Refining a minibinder against N5-carboxyaminoimidazole ribonucleotide mutase

The starting design is a 64-residue minibinder that uses two strands and a helix to engage N5-carboxyaminoimidazole ribonucleotide mutase, an enzyme of purine biosynthesis. All structures here are models, and every effect on binding is a computed estimate that no experiment has checked.

Target sequence: MPNEKDLEVMNESVKTLRTFRVCCEVVVISAHRSPEQMIEYAKSARKRGIEVIIATASGAAHLPGMIAAFTTLPVIAVPLRSSFLDGLDSVLSILQMPIGVPVATVSVNGARNAAILACQMLSLHNENVRHQLDKLKTSLAEQVKQEATNVRSKSPIT

Starting binder: GPDMVILERSPEDDPDAPVGVAIVVEVDDGVELTPESVLRVLRGLLEDDEDDARSWIARVRAVP

Co-folded model of the target and the binder:
């Protein structure tokens, strides 16, 4: 199932949001169905409590841009790796957004960073999320220090 | 039949917590899109991946 791998990639966003104790919903939309439900979903998202939308972009996918056109919520695109151009086609489609319809993007298959970015946006008003982000940044800084120490201790030069 | 299925993840001890983030994924033509097919795929991924100090639940529904 080709789309099963896309869901597997995006499960990294779900897992990351779980570590920040942020509830999410995964919305699966059929490509051959009417886009009217996508539009209504985007229009109603804010009043339903959604604060950030993460959307996949594959091939000639216009999904993130179409969502962004119908909401004032921030939209983060995750370009997906494909057999054609390794996902560069998805990145290029995201970059073509018209004035007034911005879409943020992360790297190809960057589902974890999309979730972290969403959490950064939530942290502007959510203290628990901000605290978890502070812990993540502290942990990353300690990991960098430890890795630098390990490299120096293994170097025969000094 | 439905062309949109939503799976919500929330803590078992707070199932009514507000959903703050939507993750929107498009599937290709010919993919079976039902609550059962989505749950089958995502349940396997979710159950295989993590131990957590708190249980999380998944609720799935079709959007008519």
């Amino acid at each position: 199932m080709p789309n099963e791998k896309d869901l597997e990639v995006m499960n990294e966003s779900v897992k990351t949001l779980r570590t920040f104790r942020v509830c999410c919903e995964v919305v699966v939309i059929s490509a051959h169905r009417s886009p009217e439900q996508m539009i209504e979903y985007a229009k109603s998202a804010r009043k339903r409590g959604i604060e950030v939308i993460i959307a996949t972009a594959s091939g000639a996918a216009h999904l993130p841009g179409m969502i962004a056109a119908f909401t004032t919520l921030p939209v983060i695109a995750v370009p997906l790796r494909s057999s054609f151009l390794d996902g560069l086609d998805s990145v290029l489609s995201i970059l073509q957004m018209p004035i007034g319809v911005p879409v943020a993007t992360v790297s190809v298959n960057g589902a974890r960073n999309a979730a972290i970015l969403a959490c950064q946006m939530l942290s502007l008003h959510n203290e628990n999320v901000r605290h978890q982000l502070d812990k993540l940044k502290t942990s990353l800084a300690e990991q960098v220090k430890q890795e630098a120490t390990n490299v120096r201790s293994k170097s025969p030069i000094t | 039949g439905p062309d949109m299925v939503i799976l919500e993840r929330s803590p078992e001890d707070d199932p009514d917590a507000p959903v703050g983030v939507a993750i929107v994924v498009e599937v290709d033509d010919g993919v079976e899109l039902t609550p059962e097919s989505v749950l089958r795929v995502l349940r396997g991924l979710l159950e295989d991946d993590e131990d957590d100090a708190r249980s999380w639940i998944a609720r799935v529904r079709a959007v008519p």

The binder's first strand, Asp3 to Arg9, pairs with the target backbone from Cys24 to Ser30. Its second strand, Val21 to Val27, slots between that stretch and the target strand running from Val52 to Thr56, hydrogen bonding to both. The binder's helix rests against target Leu7, Asn11, Val26 and Val28, and the loop after it passes target Arg18 and Arg21. Each step modifies the baseline, meaning the best design so far.

1. M4N+V38W. Binder Met4 lies against target Val27, Ile29, Gln37 and Tyr41, while Val38 in the binder's helix touches target Val28. The pair is predicted to impair binding and is dropped. Asn4 hydrogen bonds to target Ser34 and Gln37, and Trp38 adds target Leu7 and Val26. These gains may not repay the lost methionine packing and a lost backbone bond from binder Asp3 to target Ser30.

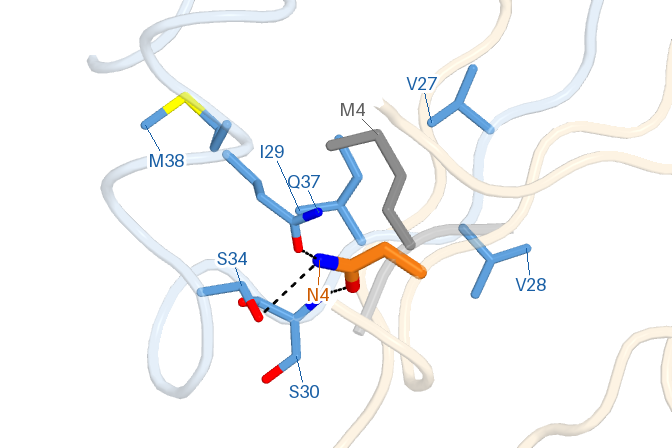
M4N near target Val27, Ile29, Ser34 and Gln37, with the old side chain gray, the new one orange and target residues blue. These views use one predicted model apiece and draw its polar contacts as dashes; some don't hold up in repeat predictions, and the text doesn't count them.

2. D28M. This binder loop aspartate hydrogen bonds to target Asn3 through the backbone. Predicted binding is essentially unchanged, so the baseline stays. Methionine keeps that bond and adds nothing, suggesting that the side chain matters little here.

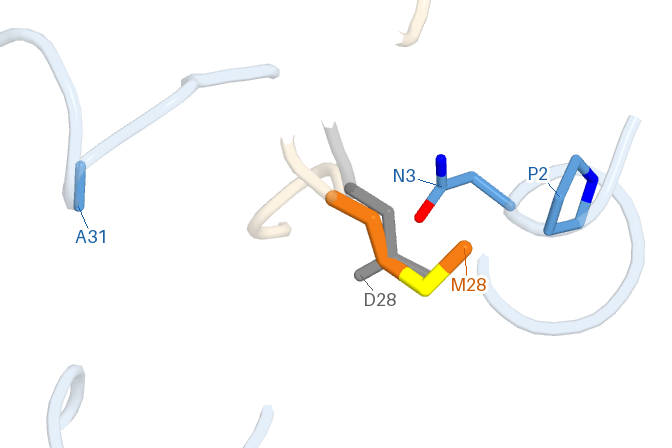
D28M beside target Pro2, Asn3 and Ala31.

3. A17P+G30Y+L33A. In the binder's loops, Ala17 grazes target Cys23, Gly30 has no lasting partner, and Leu33 covers target Val28 and Ile29. Computed binding goes down, and none is kept. Pro17 settles onto Cys23, Tyr30 finds no partner, and Ala33 only just reaches Val28. Thinner packing could contribute, but so could altered loop shapes from adding a proline and removing a glycine.

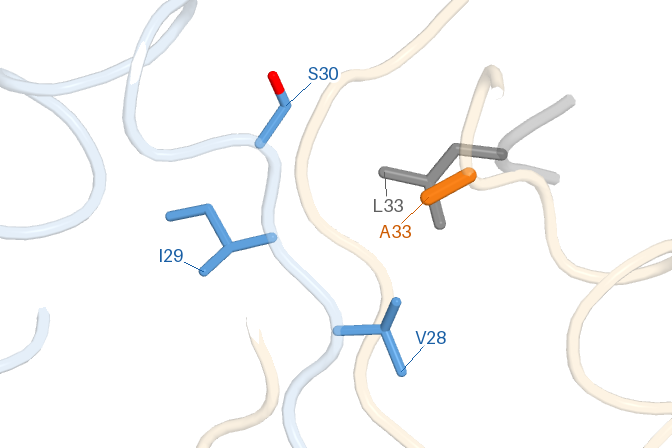
L33A with target Val28, Ile29 and Ser30.

4. V19P+R54E+W56F. Binder Val19 touches target Cys23 through Glu25 and Ile50, Arg54 sits against the like-charged target Arg21, and Trp56 spans target Arg18 and Arg21 through Cys23. Computed binding holds about level, leaving the baseline in place. Pro19 loses Cys23 but gains a backbone bond to Ile50, Glu54 leaves Arg21, and Phe56 still covers both arginines. Relief of repulsion may offset the reduced packing.

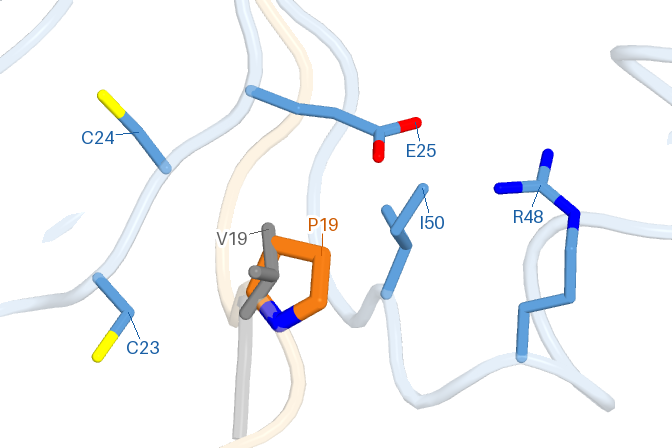
V19P among target Cys23, Cys24, Glu25 and Ile50.

5. L33R. The binder's leucine rests on target Val28 and Ile29. The change leaves predicted binding about the same and is not adopted. Arg33 turns to target Met1, while binder Pro35 and Leu39 pick up Val28. Neighbors seem able to cover the hydrophobic patch that leucine vacates.

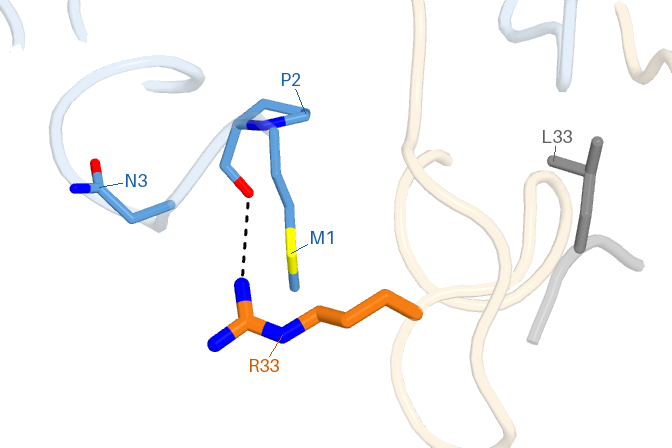
L33R near target Met1, Pro2 and Asn3, with the old binder overlaid on the new pose.

6. V38H+R54S+W56L. Binder Val38 contacts target Val28, Arg54 contacts target Arg21, and Trp56 covers the patch from target Arg18 to Cys23. This set is predicted to destabilize the complex severely and is discarded. His38 and Ser54 make no persistent contact, and Leu56 merely brushes Arg18. Plausible causes are a polar group at a hydrophobic site and the loss of a flat ring against the arginines, though their shares cannot be separated.

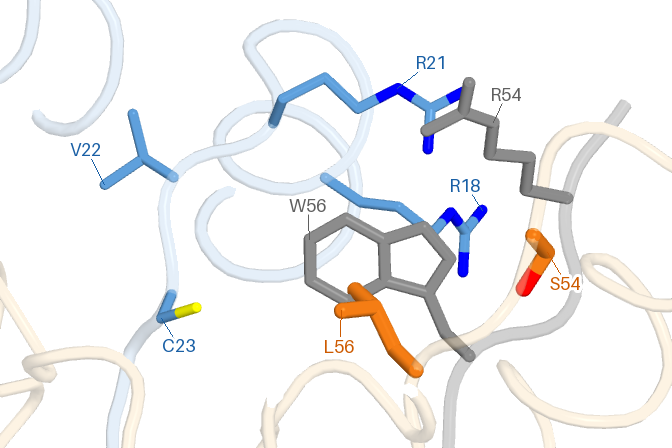
R54S+W56L facing target Arg18, Arg21, Val22 and Cys23.

7. V24A+L45Y+E50D. On the binder's second strand, Val24 nestles among target Val27, Ala55, Leu63 and Ile67. Binder Leu45 touches target Glu8 and Asn11, and Glu50 has no regular partner. Predicted binding is reduced, so the baseline stands. Ala24 keeps its backbone bonds but packs against Ala55 alone, Tyr45 retains leucine's partners and adds a bond to Asn11, and Asp50 stays free. An underfilled pocket is the likeliest cost.

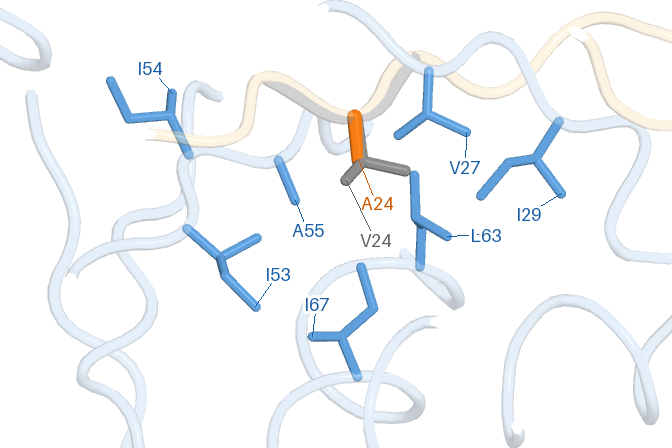
V24A surrounded by target Val27, Ala55, Leu63 and Ile67.

8. I6M+L7M+V19H. Binder Ile6 lies on target Glu25, Val27 and Tyr41, Leu7 pairs with the backbone of target Val26, and Val19 meets target Cys23 through Glu25 and Ile50. Together these are predicted to impair binding and are set aside. Met7 adds packing against Val26, but Met6 loses Glu25 and His19 keeps only Cys23. Binder Gly20 also loses its bond to Cys23, so the entry into the second strand may be disturbed.

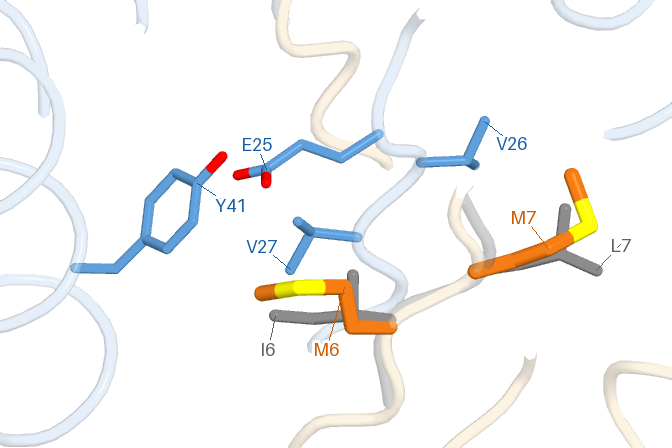
I6M+L7M along target Glu25, Val26, Val27 and Tyr41.

9. V21F+V27L+L33F. Binder Val21 touches target Leu17 and Ile54, binder Val27 meets target Asn3, Val28 and Ser30, and Leu33 covers target Val28 and Ile29. Computed binding goes down, and the baseline is retained. Phe21 reaches new partners, including target Ala118, Cys119 and Leu122. Phe33 adds Ser30, while Leu27 loses Asn3 and Ser30. Touching more residues need not mean fitting better, and the added bulk may strain the inserted strand.

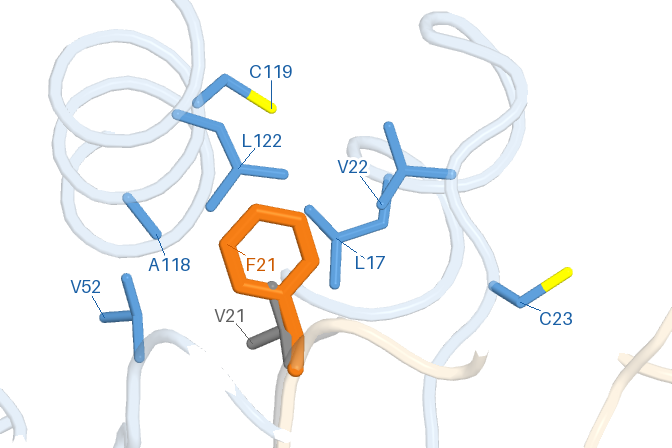
V21F among target Leu17, Val52, Ala118, Cys119 and Leu122.

10. G1W+D3K+M4Y. Binder Gly1 grazes target Arg33, Asp3 contacts that arginine and the backbone of target Ser30, and Met4 occupies its site by target Ile29 and Gln37. The combination is predicted to destabilize the complex and is not kept. Trp1 lands on target Glu40 and Tyr41, Tyr4 moves toward target Glu25, and Lys3 loses both of aspartate's partners. Bulky rings and a positive charge near Arg33 may push the strand's end out of place.

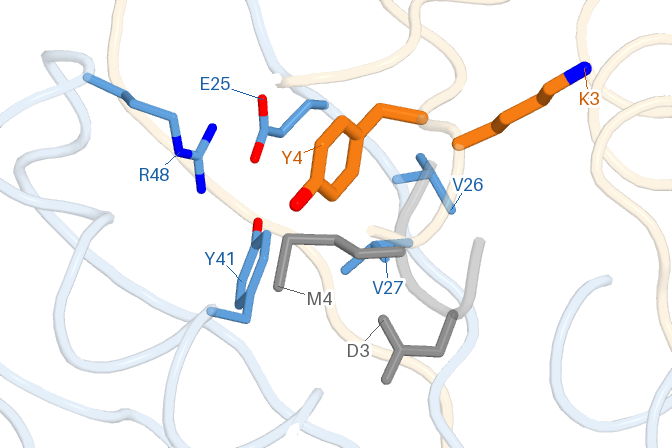
D3K+M4Y near target Glu25, Val27 and Tyr41, with the old binder overlaid on the new pose.

11. V24I+V31Y+R54F. Binder Val24 sits in the pocket by target Leu63 and Ile67, Val31 skims target Asn3, and Arg54 abuts target Arg21. Predicted binding is reduced, and the changes are dropped. Ile24 additionally touches target Ile29, Tyr41 and Ile53, Tyr31 leans on Asn3, and Phe54 has no stable partner. Crowding of the pocket is possible, but the contacts give no clear explanation.

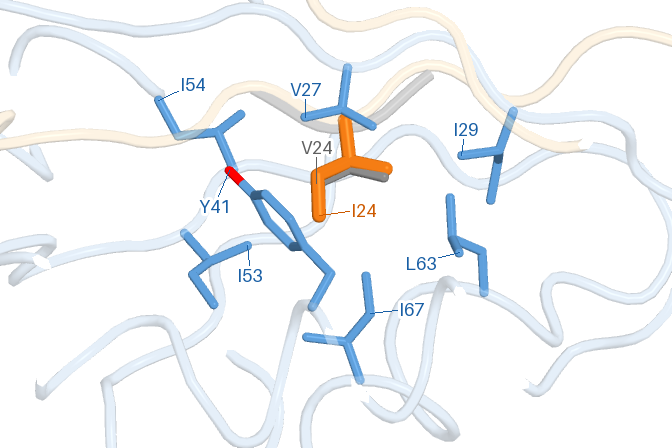
V24I with target Ile29, Tyr41, Ile53, Leu63 and Ile67.

12. G20A+L33M. Binder Gly20 makes backbone bonds to target Cys23, Glu51 and Val52, and Leu33 lies over target Val28 and Ile29. Computed binding hardly moves, so neither is carried forward. Ala20 keeps the bonds and touches target Leu122, while Met33 reproduces leucine's contacts. Both appear conservative enough to preserve the fit.

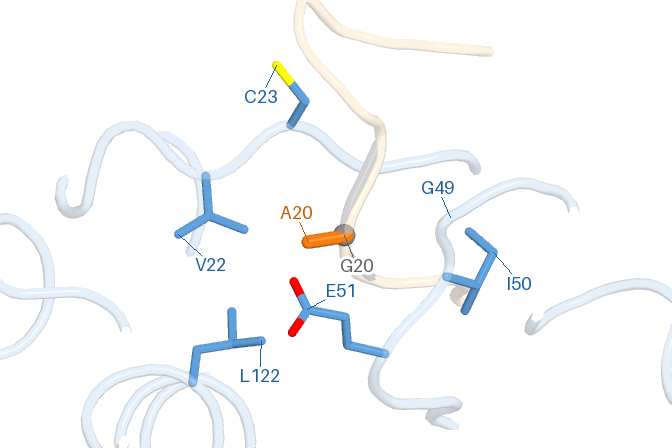
G20A near target Cys23, Glu51 and Leu122.

13. M4K+L33Y. Binder Met4 contacts target Val27, Ile29, Gln37 and Tyr41, and Leu33 contacts target Val28 and Ile29. Computed binding goes down sharply, and the pair is rejected. The binder shifts, with Lys4 disengaged and Tyr33 on target Met1, Pro2 and Val28. First-strand backbone bonds to target Val28 and Ser30 disappear. A charge in methionine's largely hydrophobic site probably loosens that strand, although tyrosine may contribute.

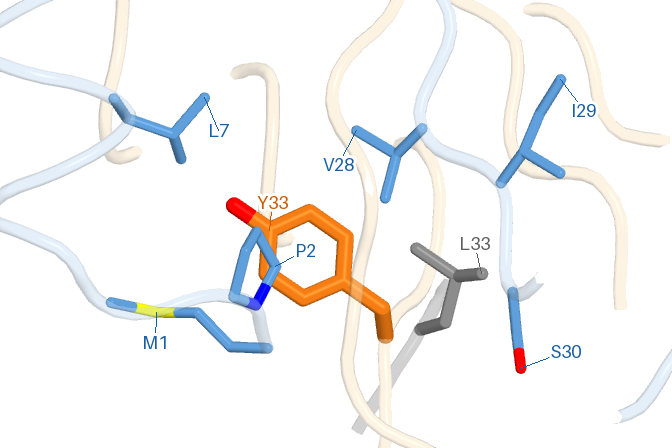
L33Y beside target Met1, Pro2, Val28 and Ile29.

14. E8R+R9I. Binder Glu8 lightly touches target Cys24 and Glu25, while Arg9 pairs with the Cys24 backbone and lies close to target Arg18. This pair is predicted to improve binding and becomes the baseline. Ile9 keeps the backbone bond and packs against target Val14 and Cys24, whereas Arg8 makes only glancing contacts. Trading charge repulsion for a hydrophobic, strand-favoring side chain is the likely benefit, though neither change is tested alone.

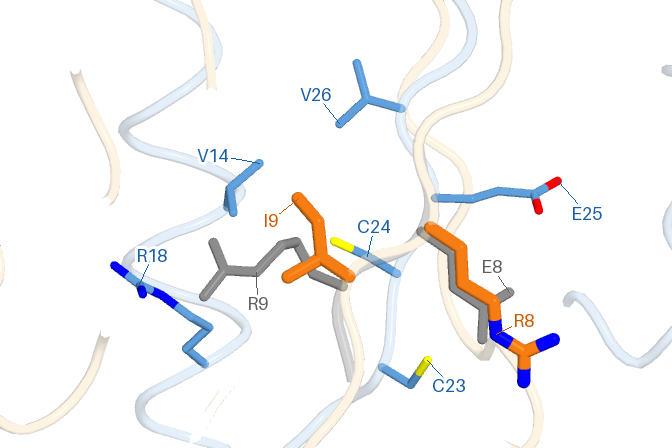
E8R+R9I with target Val14, Arg18, Cys24 and Glu25.

15. I23V+V31E. Binder Ile23 contacts target Met10, Ser13, Val14, Val26 and Ile54. Binder Val31 now touches target Met1 and Pro2, with a backbone bond to target Arg33. Predicted binding is effectively unchanged, and the baseline stays. Val23 keeps its strand pairing but packs against only Met10 and Val26, and Glu31 loses the Arg33 bond. New contacts, such as binder Asp3 with target Gln37, may compensate.

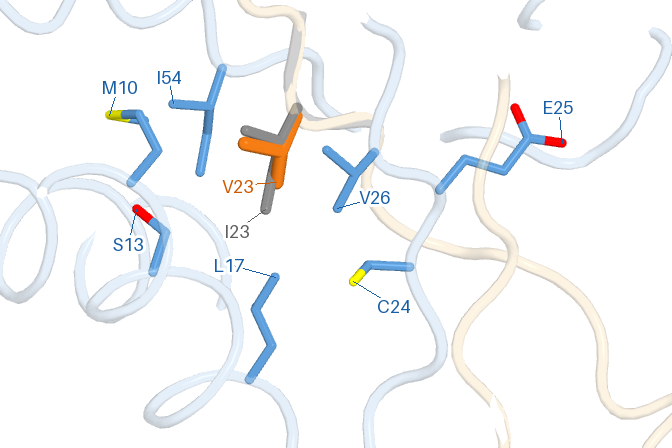
I23V among target Met10, Ser13, Val26 and Ile54.

16. D3S+E12P+S55A. In this baseline, binder Asp3 bonds to the backbone of target Ser30, forms a salt bridge with Arg33 and touches Ser34. Binder Glu12 and Ser55 have no consistent target partners. The trio is predicted to stabilize the complex and is carried forward. Ser3 makes a backbone hydrogen bond to Ser34 and touches target Gln37, while Pro12 and Ala55 remain unengaged. These contacts do not readily explain the gain; proline might help by stiffening its loop.

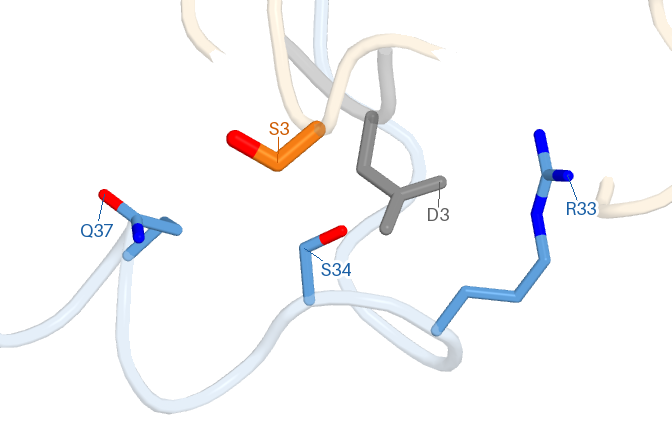
D3S next to target Arg33, Ser34 and Gln37.

17. L45V. This leucine in the binder's helix now lies against target Asn11, Val14 and Lys15, with a backbone bond to Arg18. Computed binding goes up, and valine joins the baseline. Val45 has the same partners, while binder Asp51 and Ala53 gain contact with Arg18. The shorter side chain may let the helix and the following loop settle more comfortably.

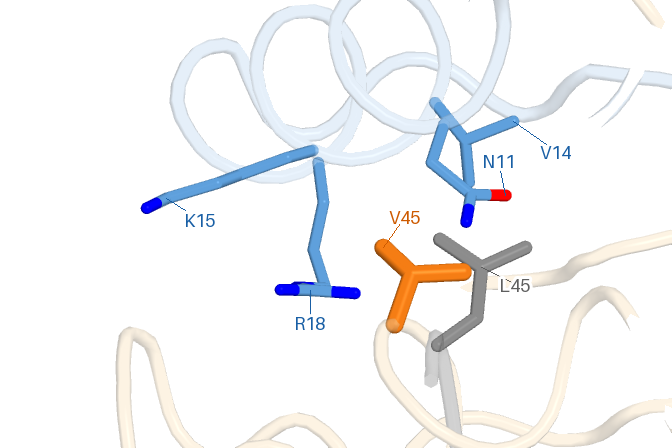
L45V against target Asn11, Val14, Lys15 and Arg18.

18. I23Y+V25F+V45W. Binder Ile23 sits between the target's first helix and strands, Val25 touches target Leu7, Met10 and Thr56, and Val45 meets target Asn11, Val14 and Lys15. Predicted binding is greatly reduced, so none is kept. Tyr23 loses target Val14, Leu17 and Val26, Phe25 extends toward target Pro2 and Asp6, and Trp45 moves toward Leu7 and Met10. Strand pairing at both positions survives, suggesting that the rings are too large for the space along the target helix.

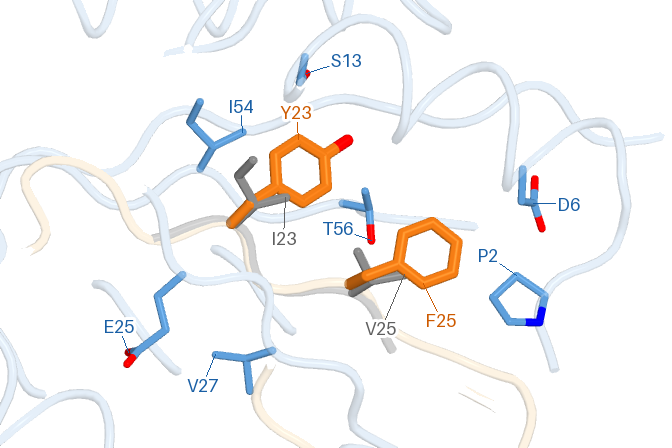
I23Y+V25F near target Pro2, Asp6, Ser13, Ile54 and Thr56.

19. M4N+V24I+D48N. Binder Met4 touches target Val27, Ile29 and Gln37, Val24 fills its pocket by target Leu63, and Asp48 forms a salt bridge with target Arg18. The set is predicted to impair binding strongly and is discarded. Asn4 hydrogen bonds to target Arg33 and Gln37, Ile24 reaches target Met38, Tyr41 and Ile53, and both lose target Val27. Asn48 scarcely meets Arg18. The missing salt bridge probably compounds the disturbed hydrophobic packing.

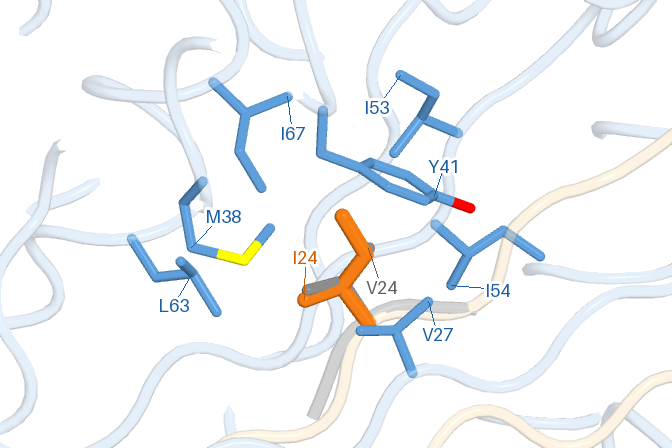
V24I with target Val27, Met38, Tyr41, Ile53 and Leu63.

The best design carries D3S+E8R+R9I+E12P+L45V+S55A. Its predicted binding is greatly improved over the start, and its interface is modeled with confidence.

Final binder: GPSMVILRISPPDDPDAPVGVAIVVEVDDGVELTPESVLRVLRGVLEDDEDDARAWIARVRAVP

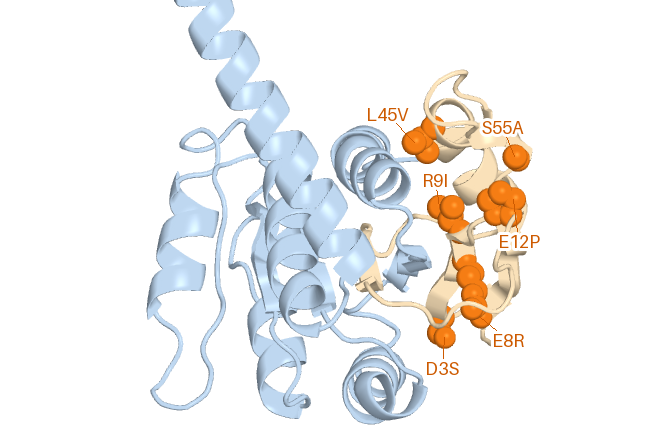
The final complex, with the target pale blue, the binder pale orange and side chains that differ from the start as orange spheres.

The predictions favor a binder that pairs two strands with the target's backbone and fills the adjoining pockets with modest hydrophobic side chains. Binder Met4, Ile6 and Ile9 do this on the first strand, and Val21, Ala22, Ile23, Val24, Val25 and Val27 on the second. In the helix, valine is preferred to leucine at position 45, the only gain traced to a single change. Around target Lys15, Arg18 and Arg21, the favored design offers acidic Asp13, Asp48 and Glu50, plus an aromatic ring at position 56. There is some latitude in the binder's loops, where position 28 accepts methionine and position 33 accepts arginine or methionine.

The models argue against aromatic bulk on the second strand, replacing Met4 or Val38, making Val24 larger or smaller, and placing positive charge beside target Arg18 or removing its acidic partner. These cautions come from combined changes, so they are firmer as a pattern than for any single residue.